Designing a nanobody against a chagasin-domain protein: notes on the interface, residue by residue

The surface to be covered is a patch of neighbouring strands flanked by loops, rich in aromatic side chains but dotted with small polar groups and lysines. It belongs to a proteinase inhibitor I42 chagasin domain-containing protein from the PVC group of bacteria. The binder is a nanobody, a single antibody domain that reaches its target mainly through three loops, CDR1, CDR2 and CDR3. Both chains are numbered sequentially from the first residue shown, not by an antibody scheme.

Target sequence: MTLVAALAAFFSACSTAGGKSGGSFTEADSGKTFETSPGAAFDIHLKGNYTTGYSWNIASCDKNIIQPAGSKYTPSQPQRVGSGGIHHYTFNIVGKGQTTLKITYHRVWEKDVTPAQTFTLQIISK

Starting nanobody: EVQLVESGGGLVQAGGSLRLSCVASGIDISDNHLAWYRQPPGNERDWVATIFPGYTKYADSVKGRFTVSRDNAKNTLYLQMNSLEPEDTATYYCWDPWINIWGQGTLVTVSS

This is the structural model for those sequences.
């Protein structure tokens, strides 16, 4: 009496984003998890239009894990007022742990207004 | 360490002028939007002005009297305050809302 055990080998691609240098993220990446390690850097590219008074503002993060390193703004089109552009934000990974980076798009002088947009990134630094 | 340090406050008579400075260290503020706020004695902080690259916005109470500017070579934000009124008496703060950092403030007192 021969028992044939069919072993279904599920090859789950164990894809881990290694704790390596850099990542580059946009609005489409909001809500994702970024696995990394201290010494790495990453950047976030977010659409915005500062002539409307709106800006991206860090709402929360653990500064023992990530720290902002720089920002730049590139207008999408030339010299047209109100054309918008891309905010380029750079961050450094400075410690181990887990945090959620939350960035909100709002006018800083408007009180009690729901942000027009929210970007989040879950950071796992090992 | 990222810091914003305000200076230039003092005692001035009504109708006078002051220029406040906010010097940033540990971060380049050239492309940042930056704001001035003020806190009158016994009240909450009120927005005064915001500077963006190539654009400025002012609270109605200070339009035509206050001018915000920046000197990127000195990593410094300025607030030129003219035609000061006693109601302008407050501690003035600069703020970088992108990184959510406040300065320590500089006191302006306008006497009648």
């Amino acid at each position: 009496m021969t028992l044939v055990a069919a072993l279904a080998a599920f090859f789950s691609a164990c894809s881990t984003a290694g704790g390596k240098s850099g990542g580059s993220f946009t609005e489409a990446d909001s809500g994702k998890t970024f696995e990394t390690s201290p010494g790495a850097a990453f950047d976030i590219h977010l659409k915005g239009n500062y002539t409307t008074g709106y800006s991206w503002n860090i709402a929360s993060c653990d500064k023992n894990i990530i720290q902002p390193a720089g920002s730049k703004y590139t207008p999408s089109q030339p010299q047209r007022v109100g054309s918008g552009g891309i905010h380029h934000y750079t961050f450094n990974i400075v410690g181990k742990g887990q945090t959620t980076l939350k960035i909100t798009y709002h006018r800083v002088w408007e009180k009690d207004v729901t942000p027009a947009q929210t970007f989040t990134l879950q950071i796992i630094s090992k | 360490e990222v810091q914003l340090v305000e200076s230039g406050g003092g005692l001035v008579q009504a109708g006078g002028s002051l220029r406040l400075s906010c010097v940033a260290s540990g971060i380049d503020i050239s492309d940042n939007h930056l704001a001035w706020y003020r806190q009158p004695p016994g009240n909450e902080r009120d927005w005064v002005a915001t500077i963006f690259p190539g654009y400025t916005k002012y609270a109605d109470s200070v339009k035509g009297r206050f001018t915000v500017s920046r000197d990127n070579a000195k990593n410094t934000l300025y607030l030129q305050m003219n035609s000061l009124e006693p109601e302008d008496t407050a501690t003035y703060y600069c703020w970088d809302p992108w990184i959510n950092i406040w300065g320590q403030g500089t006191l302006v007192t306008v006497s009648s």

The structures and the binding outcomes below are all computed from predicted interfaces; nothing here has been measured in the laboratory.

In the starting model, CDR1 lies over target Ser55, Ser71 and Lys72. In CDR2, Phe52 and Pro53 meet target Tyr50, with target Trp109 close by. CDR3 places Trp95 and Pro97 against target Val108, Trp98 against target Tyr89, and Ile99 against target Pro68. Each mutant below is compared with the best design so far, which changes only when a mutant improves on it.

1. The first mutant carries N32S + Y55R + P97K, in CDR1, CDR2 and CDR3 respectively. The modelled interface deteriorates, and the starting design is kept. Before the edits, binder Asn32 hydrogen-bonds to target Ser71, Tyr55 lightly touches target Tyr50 and Thr51, and Pro97 packs on target Val108. Afterwards the model gives no reliable placement for any of the three new side chains, so the loss cannot be assigned to one of them.

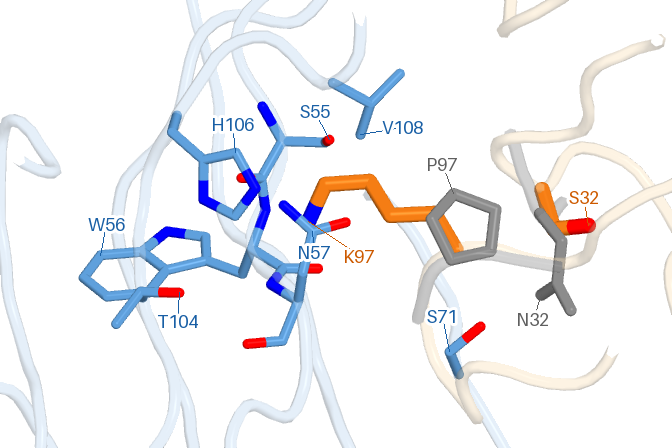
Close-up of N32S and P97K laid onto the earlier design's pose, with the old side chains gray, the new ones orange and target residues including Ser71 and Val108 blue. Each close-up shows one of several predicted models, with close polar atoms joined by dashes; some don't hold up in repeat predictions, and the text doesn't count them.

2. F52W swaps one CDR2 aromatic for a larger one. The modelled interface is about unchanged, so Phe52 stays. The phenylalanine packs on target Tyr50, Gly53 and Trp109; the tryptophan keeps the first two and loses Trp109. Both are flat and hydrophobic, which probably explains why the exchange costs so little.

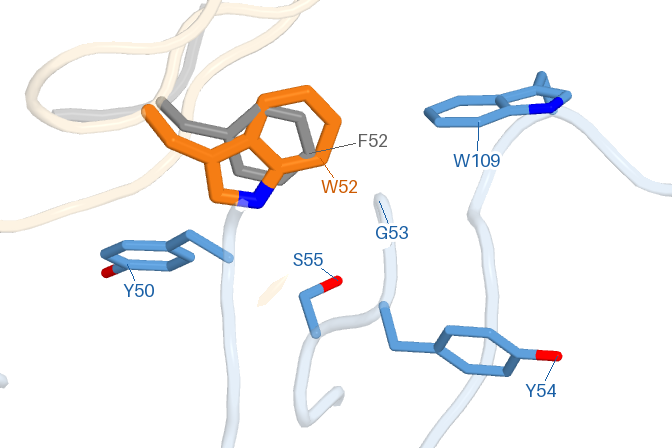
Close-up of F52W beside target Tyr50, Gly53 and Trp109.

3. D31E lengthens an acidic side chain in CDR1 by one carbon. There is no real change in the prediction, and Asp31 remains. The aspartate packs on target Lys72, while the glutamate makes only light contact with target Ser71, Lys72 and Tyr73. The negative charge near a lysine is preserved in both, a likely reason for the similar result.

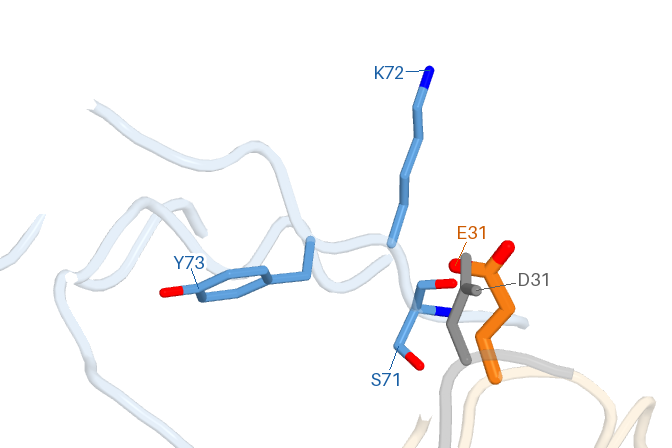
Close-up of D31E near target Ser71, Lys72 and Tyr73.

4. N32L puts a greasy side chain where CDR1 had a polar one. The modelled interface stays level, and the edit is not carried forward. Asn32 hydrogen-bonds to target Ser71; Leu32 packs on that same serine instead, while binder Phe52 loses its contact with target Trp109. It seems that packing can roughly stand in for the hydrogen bond here.

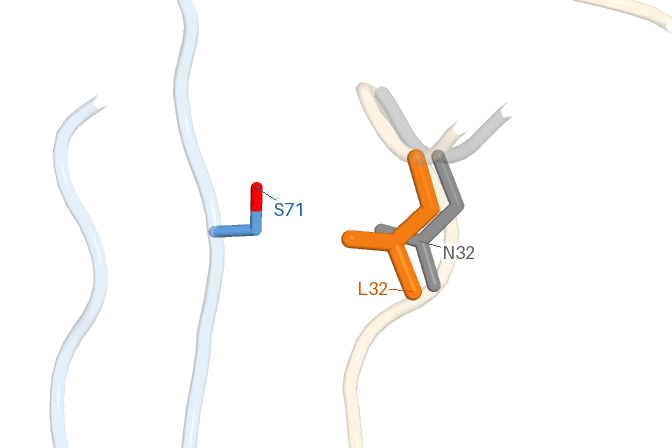
Close-up of N32L at target Ser71.

5. K57L + W98Y + N100F changes one residue in CDR2 and two in CDR3. Taken together they leave the modelled interface about where it was, and the best design so far is still the starting one. Leu57 packs on target Trp109, as Lys57 did. Tyr98 spreads over target Ile58, Pro68, Ser71, Tyr89 and Phe91, and Phe100 packs along target residues Ile58 to Cys61. Against that, binder Phe52 loses target Gly53 and Trp109, and Pro97 gives up Val108. Gains and losses may offset one another, but the edits were not separated.

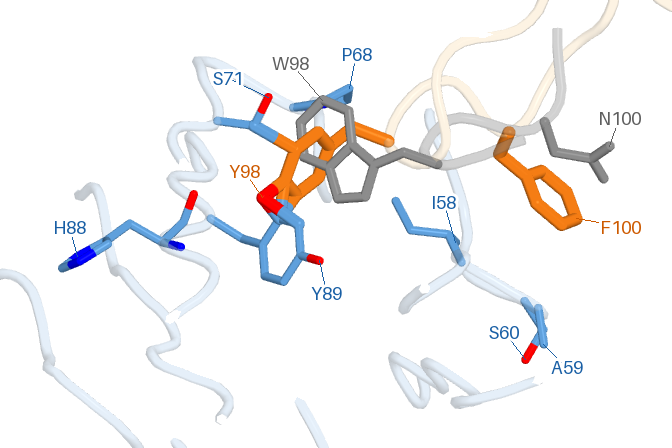
Close-up of W98Y and N100F with target Ile58, Pro68, Ser71 and Tyr89 among the residues drawn.

6. P97R places a long, positively charged side chain in CDR3. The modelled interface deteriorates, and Pro97 is retained. The proline packs on target Val108, whereas the arginine has no dependable position in the model. A likely reason is that a charged group gains little beside a hydrophobic valine.

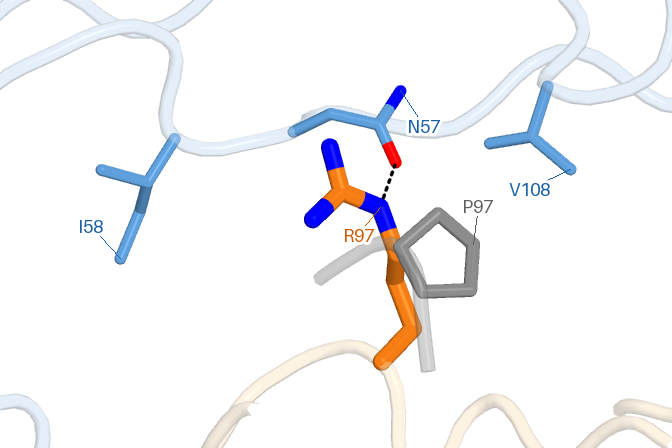
Close-up of P97R near target Asn57, Ile58 and Val108.

7. N100T trades one small polar CDR3 residue for another. The prediction hardly moves, and Asn100 stays. The asparagine only grazes target Ile58 and Lys63; the threonine packs on Ile58, and its backbone hydrogen-bonds to Lys63. Elsewhere, binder His33 loses its hydrogen bond to target Asn57 and Pro53 loses its backbone hydrogen bond to target Tyr50. The local gain may simply be paid for by these losses.

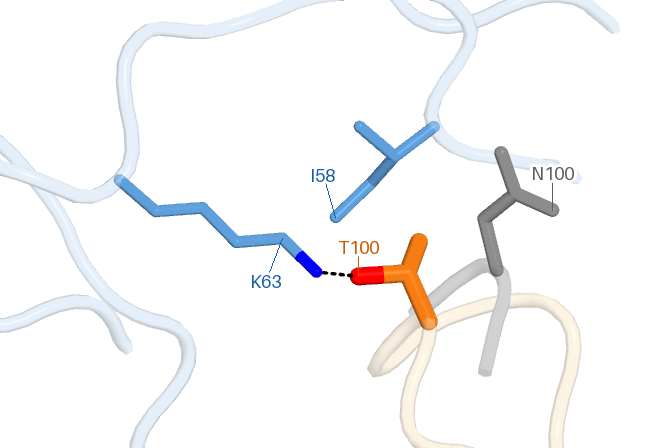
Close-up of N100T with target Ile58 and Lys63.

8. P53V replaces a CDR2 proline with a short, branched hydrophobic residue. The modelled interface is essentially the same, so the proline remains. Pro53 packs on target Tyr50 and hydrogen-bonds to it through its backbone; Val53 makes only slight contact with that tyrosine. The contacts suggest a loss that the overall prediction does not show, and they do not explain why.

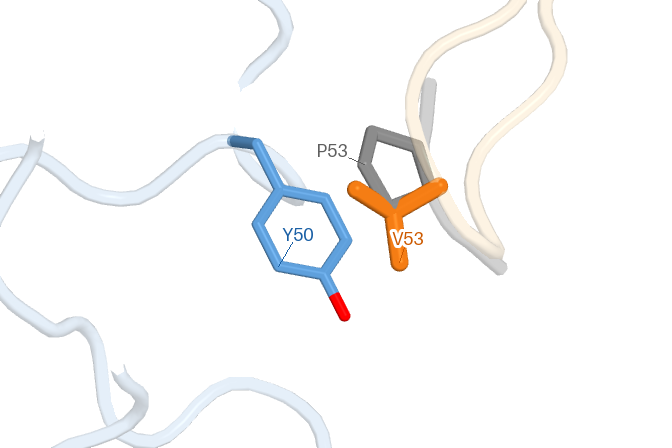
Close-up of P53V beside target Tyr50.

9. P53L tries a longer hydrophobic side chain at the same position. The modelled interface improves, and Leu53 is carried forward. The backbone hydrogen bond to target Tyr50 is lost, but leucine packs on both Tyr50 and Tyr73. Binder Phe52 also shifts, gaining target His87 and losing Gly53 and Trp109. Leucine's extra length over valine probably helps it span the two tyrosines.

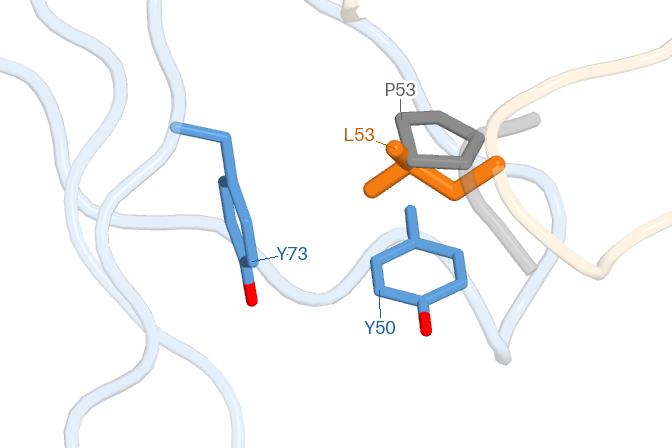
Close-up of P53L with target Tyr50 and Tyr73.

10. D31W exchanges the CDR1 acid for a large aromatic. The modelled interface neither gains nor loses noticeably, and Asp31 is kept. The aspartate packs on target Lys72 and its side chain hydrogen-bonds to the backbone of target Tyr73; the tryptophan packs on Ser71, Lys72 and Tyr73. Broader packing may make up for the lost charge and hydrogen bond, without adding more.

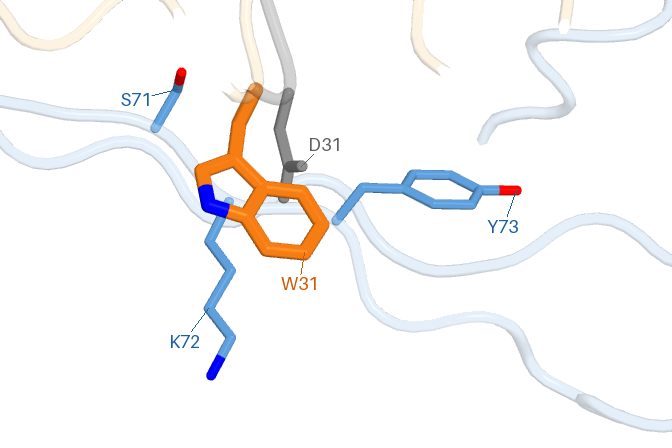
Close-up of D31W near target Ser71, Lys72 and Tyr73.

11. H33W enlarges a CDR1 side chain. The modelled interface improves, and Trp33 joins Leu53 in the best design so far. The histidine packs on target Ser55 and hydrogen-bonds to it. The tryptophan gives up that hydrogen bond but packs on Tyr50, Gly53, Tyr54 and Ser55, and the backbone of binder Asp31 now hydrogen-bonds to target Ser71. The larger hydrophobic surface is the probable source of the gain.

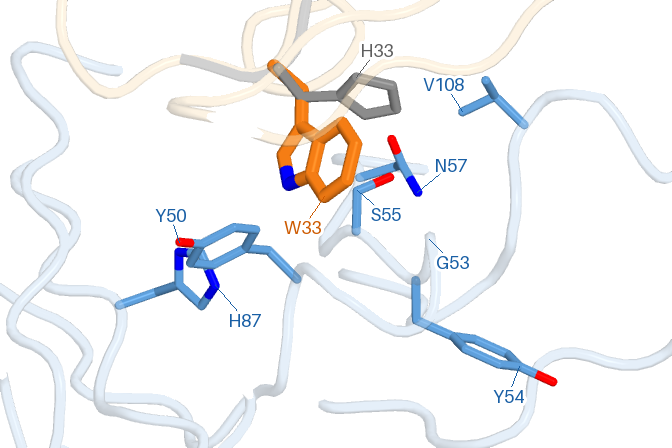
Close-up of H33W with target Tyr50, Gly53, Tyr54 and Ser55 among the residues drawn.

12. W98F puts a smaller aromatic in CDR3. The modelled interface improves again, and Phe98 is carried forward. The tryptophan packs on target Trp56, Ile58, Tyr89, Phe91 and Ile103. The phenylalanine keeps Tyr89 and Phe91 but otherwise turns to Pro68, Gly70 and Ser71. Binder Ile27 gains Pro68 and Gly70, while Ile99 loses Pro68. Contacts are exchanged rather than plainly added, so they do not account for the improvement on their own.

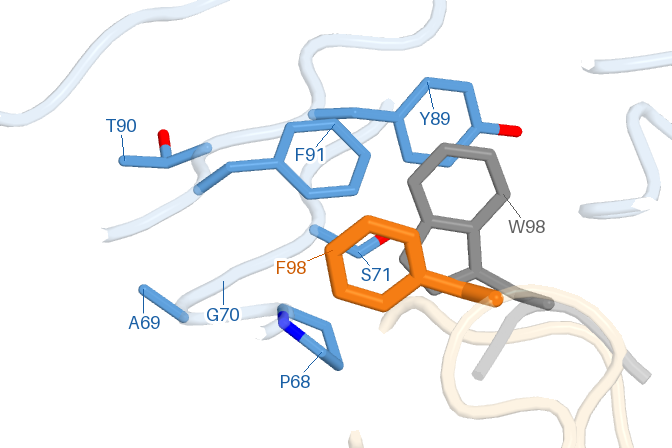
Close-up of W98F with target Pro68, Ser71, Tyr89 and Phe91 among the residues drawn.

13. W33Q takes the new CDR1 tryptophan and makes it polar. The modelled interface deteriorates, and Trp33 stays. Glutamine hydrogen-bonds to target Ser55 and packs on it, but contact with Tyr50, Gly53 and Tyr54 is gone, as is the backbone hydrogen bond from binder Asp31 to target Ser71. One hydrogen bond apparently does not repay the lost aromatic packing.

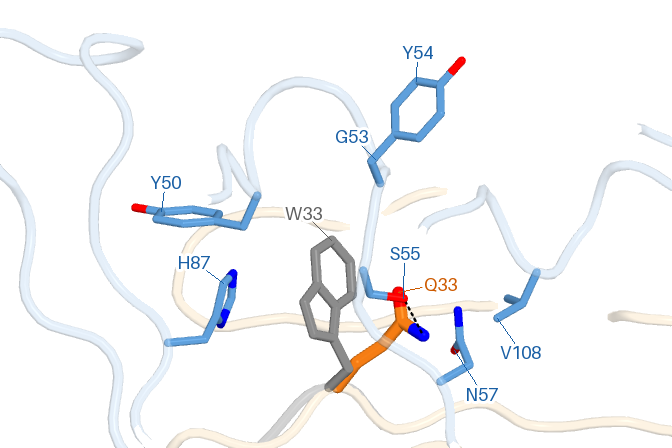
Close-up of W33Q with target Tyr50, Gly53, Tyr54 and Ser55 among the residues drawn.

14. I99L moves a branch point within a CDR3 side chain of the same size. The modelled interface is about as before, and Ile99 is retained. Either residue hydrogen-bonds to target Lys63 through its backbone, although binder Ile27 loses target Pro68. Two hydrophobic side chains of equal bulk would be expected to behave alike.

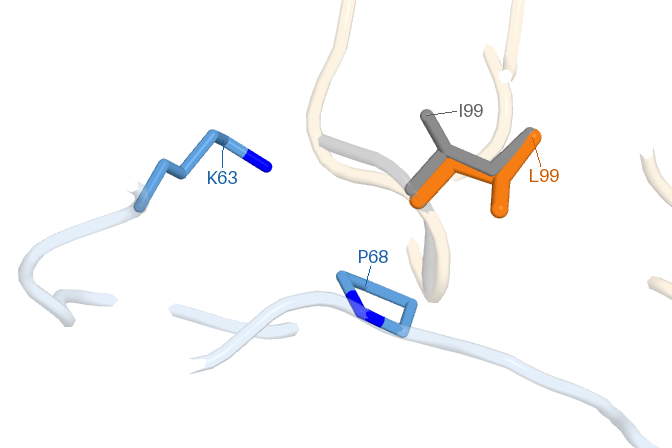
Close-up of I99L with target Lys63 and Pro68.

15. N32A + P97V + I99L combines one CDR1 edit with two in CDR3. The modelled interface improves, and all three are carried forward. Ala32 has no lasting target contact, so the hydrogen bond to Ser71 is lost. Val97 packs on target Val108 and hydrogen-bonds to Asn57 through its backbone; Leu99 packs on Pro68. Phe98 gains Trp56 and Ile58, while Ile27 leaves the target. I99L alone made little difference in the preceding background, but the shares of the other two, or of the combination, remain unknown.

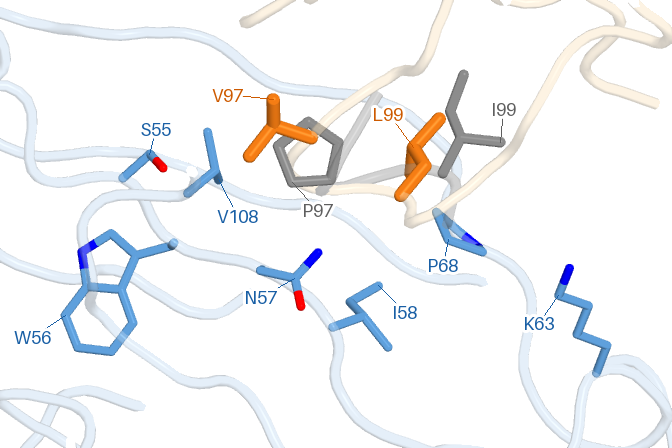
Close-up of P97V and I99L with target Asn57, Lys63, Pro68 and Val108 among the residues drawn.

16. Y55F removes a single hydroxyl group in CDR2. The modelled interface is practically unaltered, and Tyr55 is kept. Both rings pack on target Tyr50, Thr51, Gly53 and Trp109. The aromatic ring, rather than the hydroxyl, therefore seems to do most of the work.

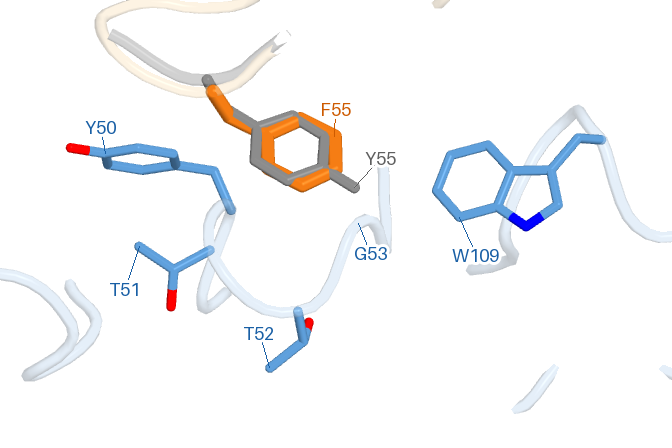
Close-up of Y55F with target Tyr50, Thr51, Gly53 and Trp109.

17. W33Y + F52Y + G54L alters CDR1 once and CDR2 twice. The modelled interface deteriorates sharply, and none of the edits is adopted. Tyr33 packs only on target Ser55, though its side chain hydrogen-bonds to the backbone of Gly53. Tyr52 loses target Tyr73, and Leu54 packs on target Val81. The shrunken packing at position 33 may contribute, but the three effects cannot be separated.

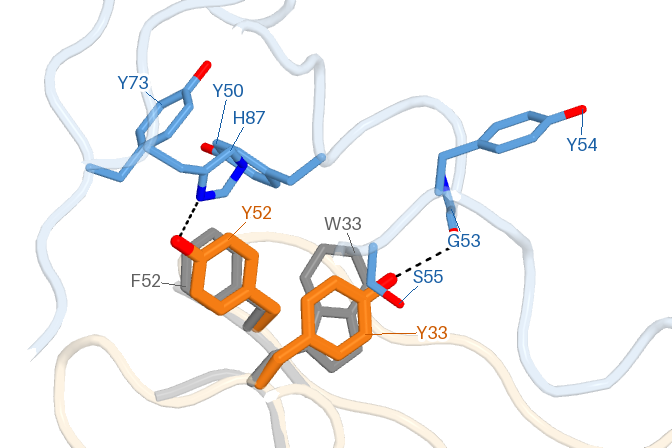
Close-up of W33Y and F52Y with target Tyr50, Ser55, Tyr73 and His87 among the residues drawn.

18. Y55N replaces the CDR2 aromatic with a small polar residue. The modelled interface deteriorates, and Tyr55 stays. Asparagine packs on target Tyr50 and its side chain hydrogen-bonds to that residue's backbone, but Thr51, Gly53 and Trp109 are abandoned. Losing the ring's broad hydrophobic face is the likely cost.

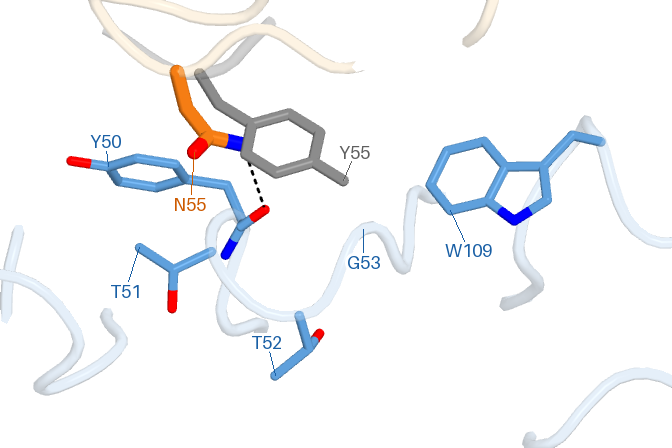
Close-up of Y55N with target Tyr50, Thr51, Gly53 and Trp109.

The overall best is therefore the mutant from paragraph 15, carrying N32A, H33W, P53L, W98F, P97V and I99L relative to the start. Its modelled interface is far better than the starting one, and its predicted pose is confident.

Final nanobody: EVQLVESGGGLVQAGGSLRLSCVASGIDISDAWLAWYRQPPGNERDWVATIFLGYTKYADSVKGRFTVSRDNAKNTLYLQMNSLEPEDTATYYCWDVFLNIWGQGTLVTVSS

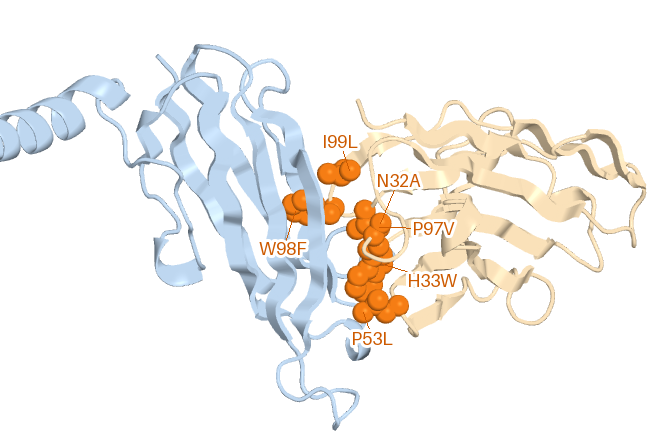
The whole final complex, with the target pale blue, the binder pale orange and the side chains that differ from the start shown as orange spheres.

What does this target want from a binder? The predictions favor broad hydrophobic contact, centred on target Tyr50. Position 33 does best with tryptophan: histidine and glutamine each fare worse in direct comparison. Position 53 favors leucine, long enough to meet both Tyr50 and Tyr73, over proline or valine. Position 55 needs an aromatic ring, with or without its hydroxyl. Position 52 accepts phenylalanine or tryptophan; tyrosine was tried there only within a losing combination.

In CDR3, phenylalanine is favored over tryptophan at position 98, among target Trp56, Ile58, Tyr89, Phe91 and Ile103. Position 97 sits beside Val108 and suits a compact hydrophobic residue. Arginine is predicted to harm it, lysine appeared only in a losing group, and valine's own share of its group's gain is unproven. Position 99 takes isoleucine or leucine.

Other positions are more tolerant. Aspartate, glutamate and tryptophan perform alike at position 31, and asparagine and leucine do so at position 32, where alanine arrived only in company. Trading an aromatic ring for a single hydrogen bond is the exchange to avoid at positions 33 and 55.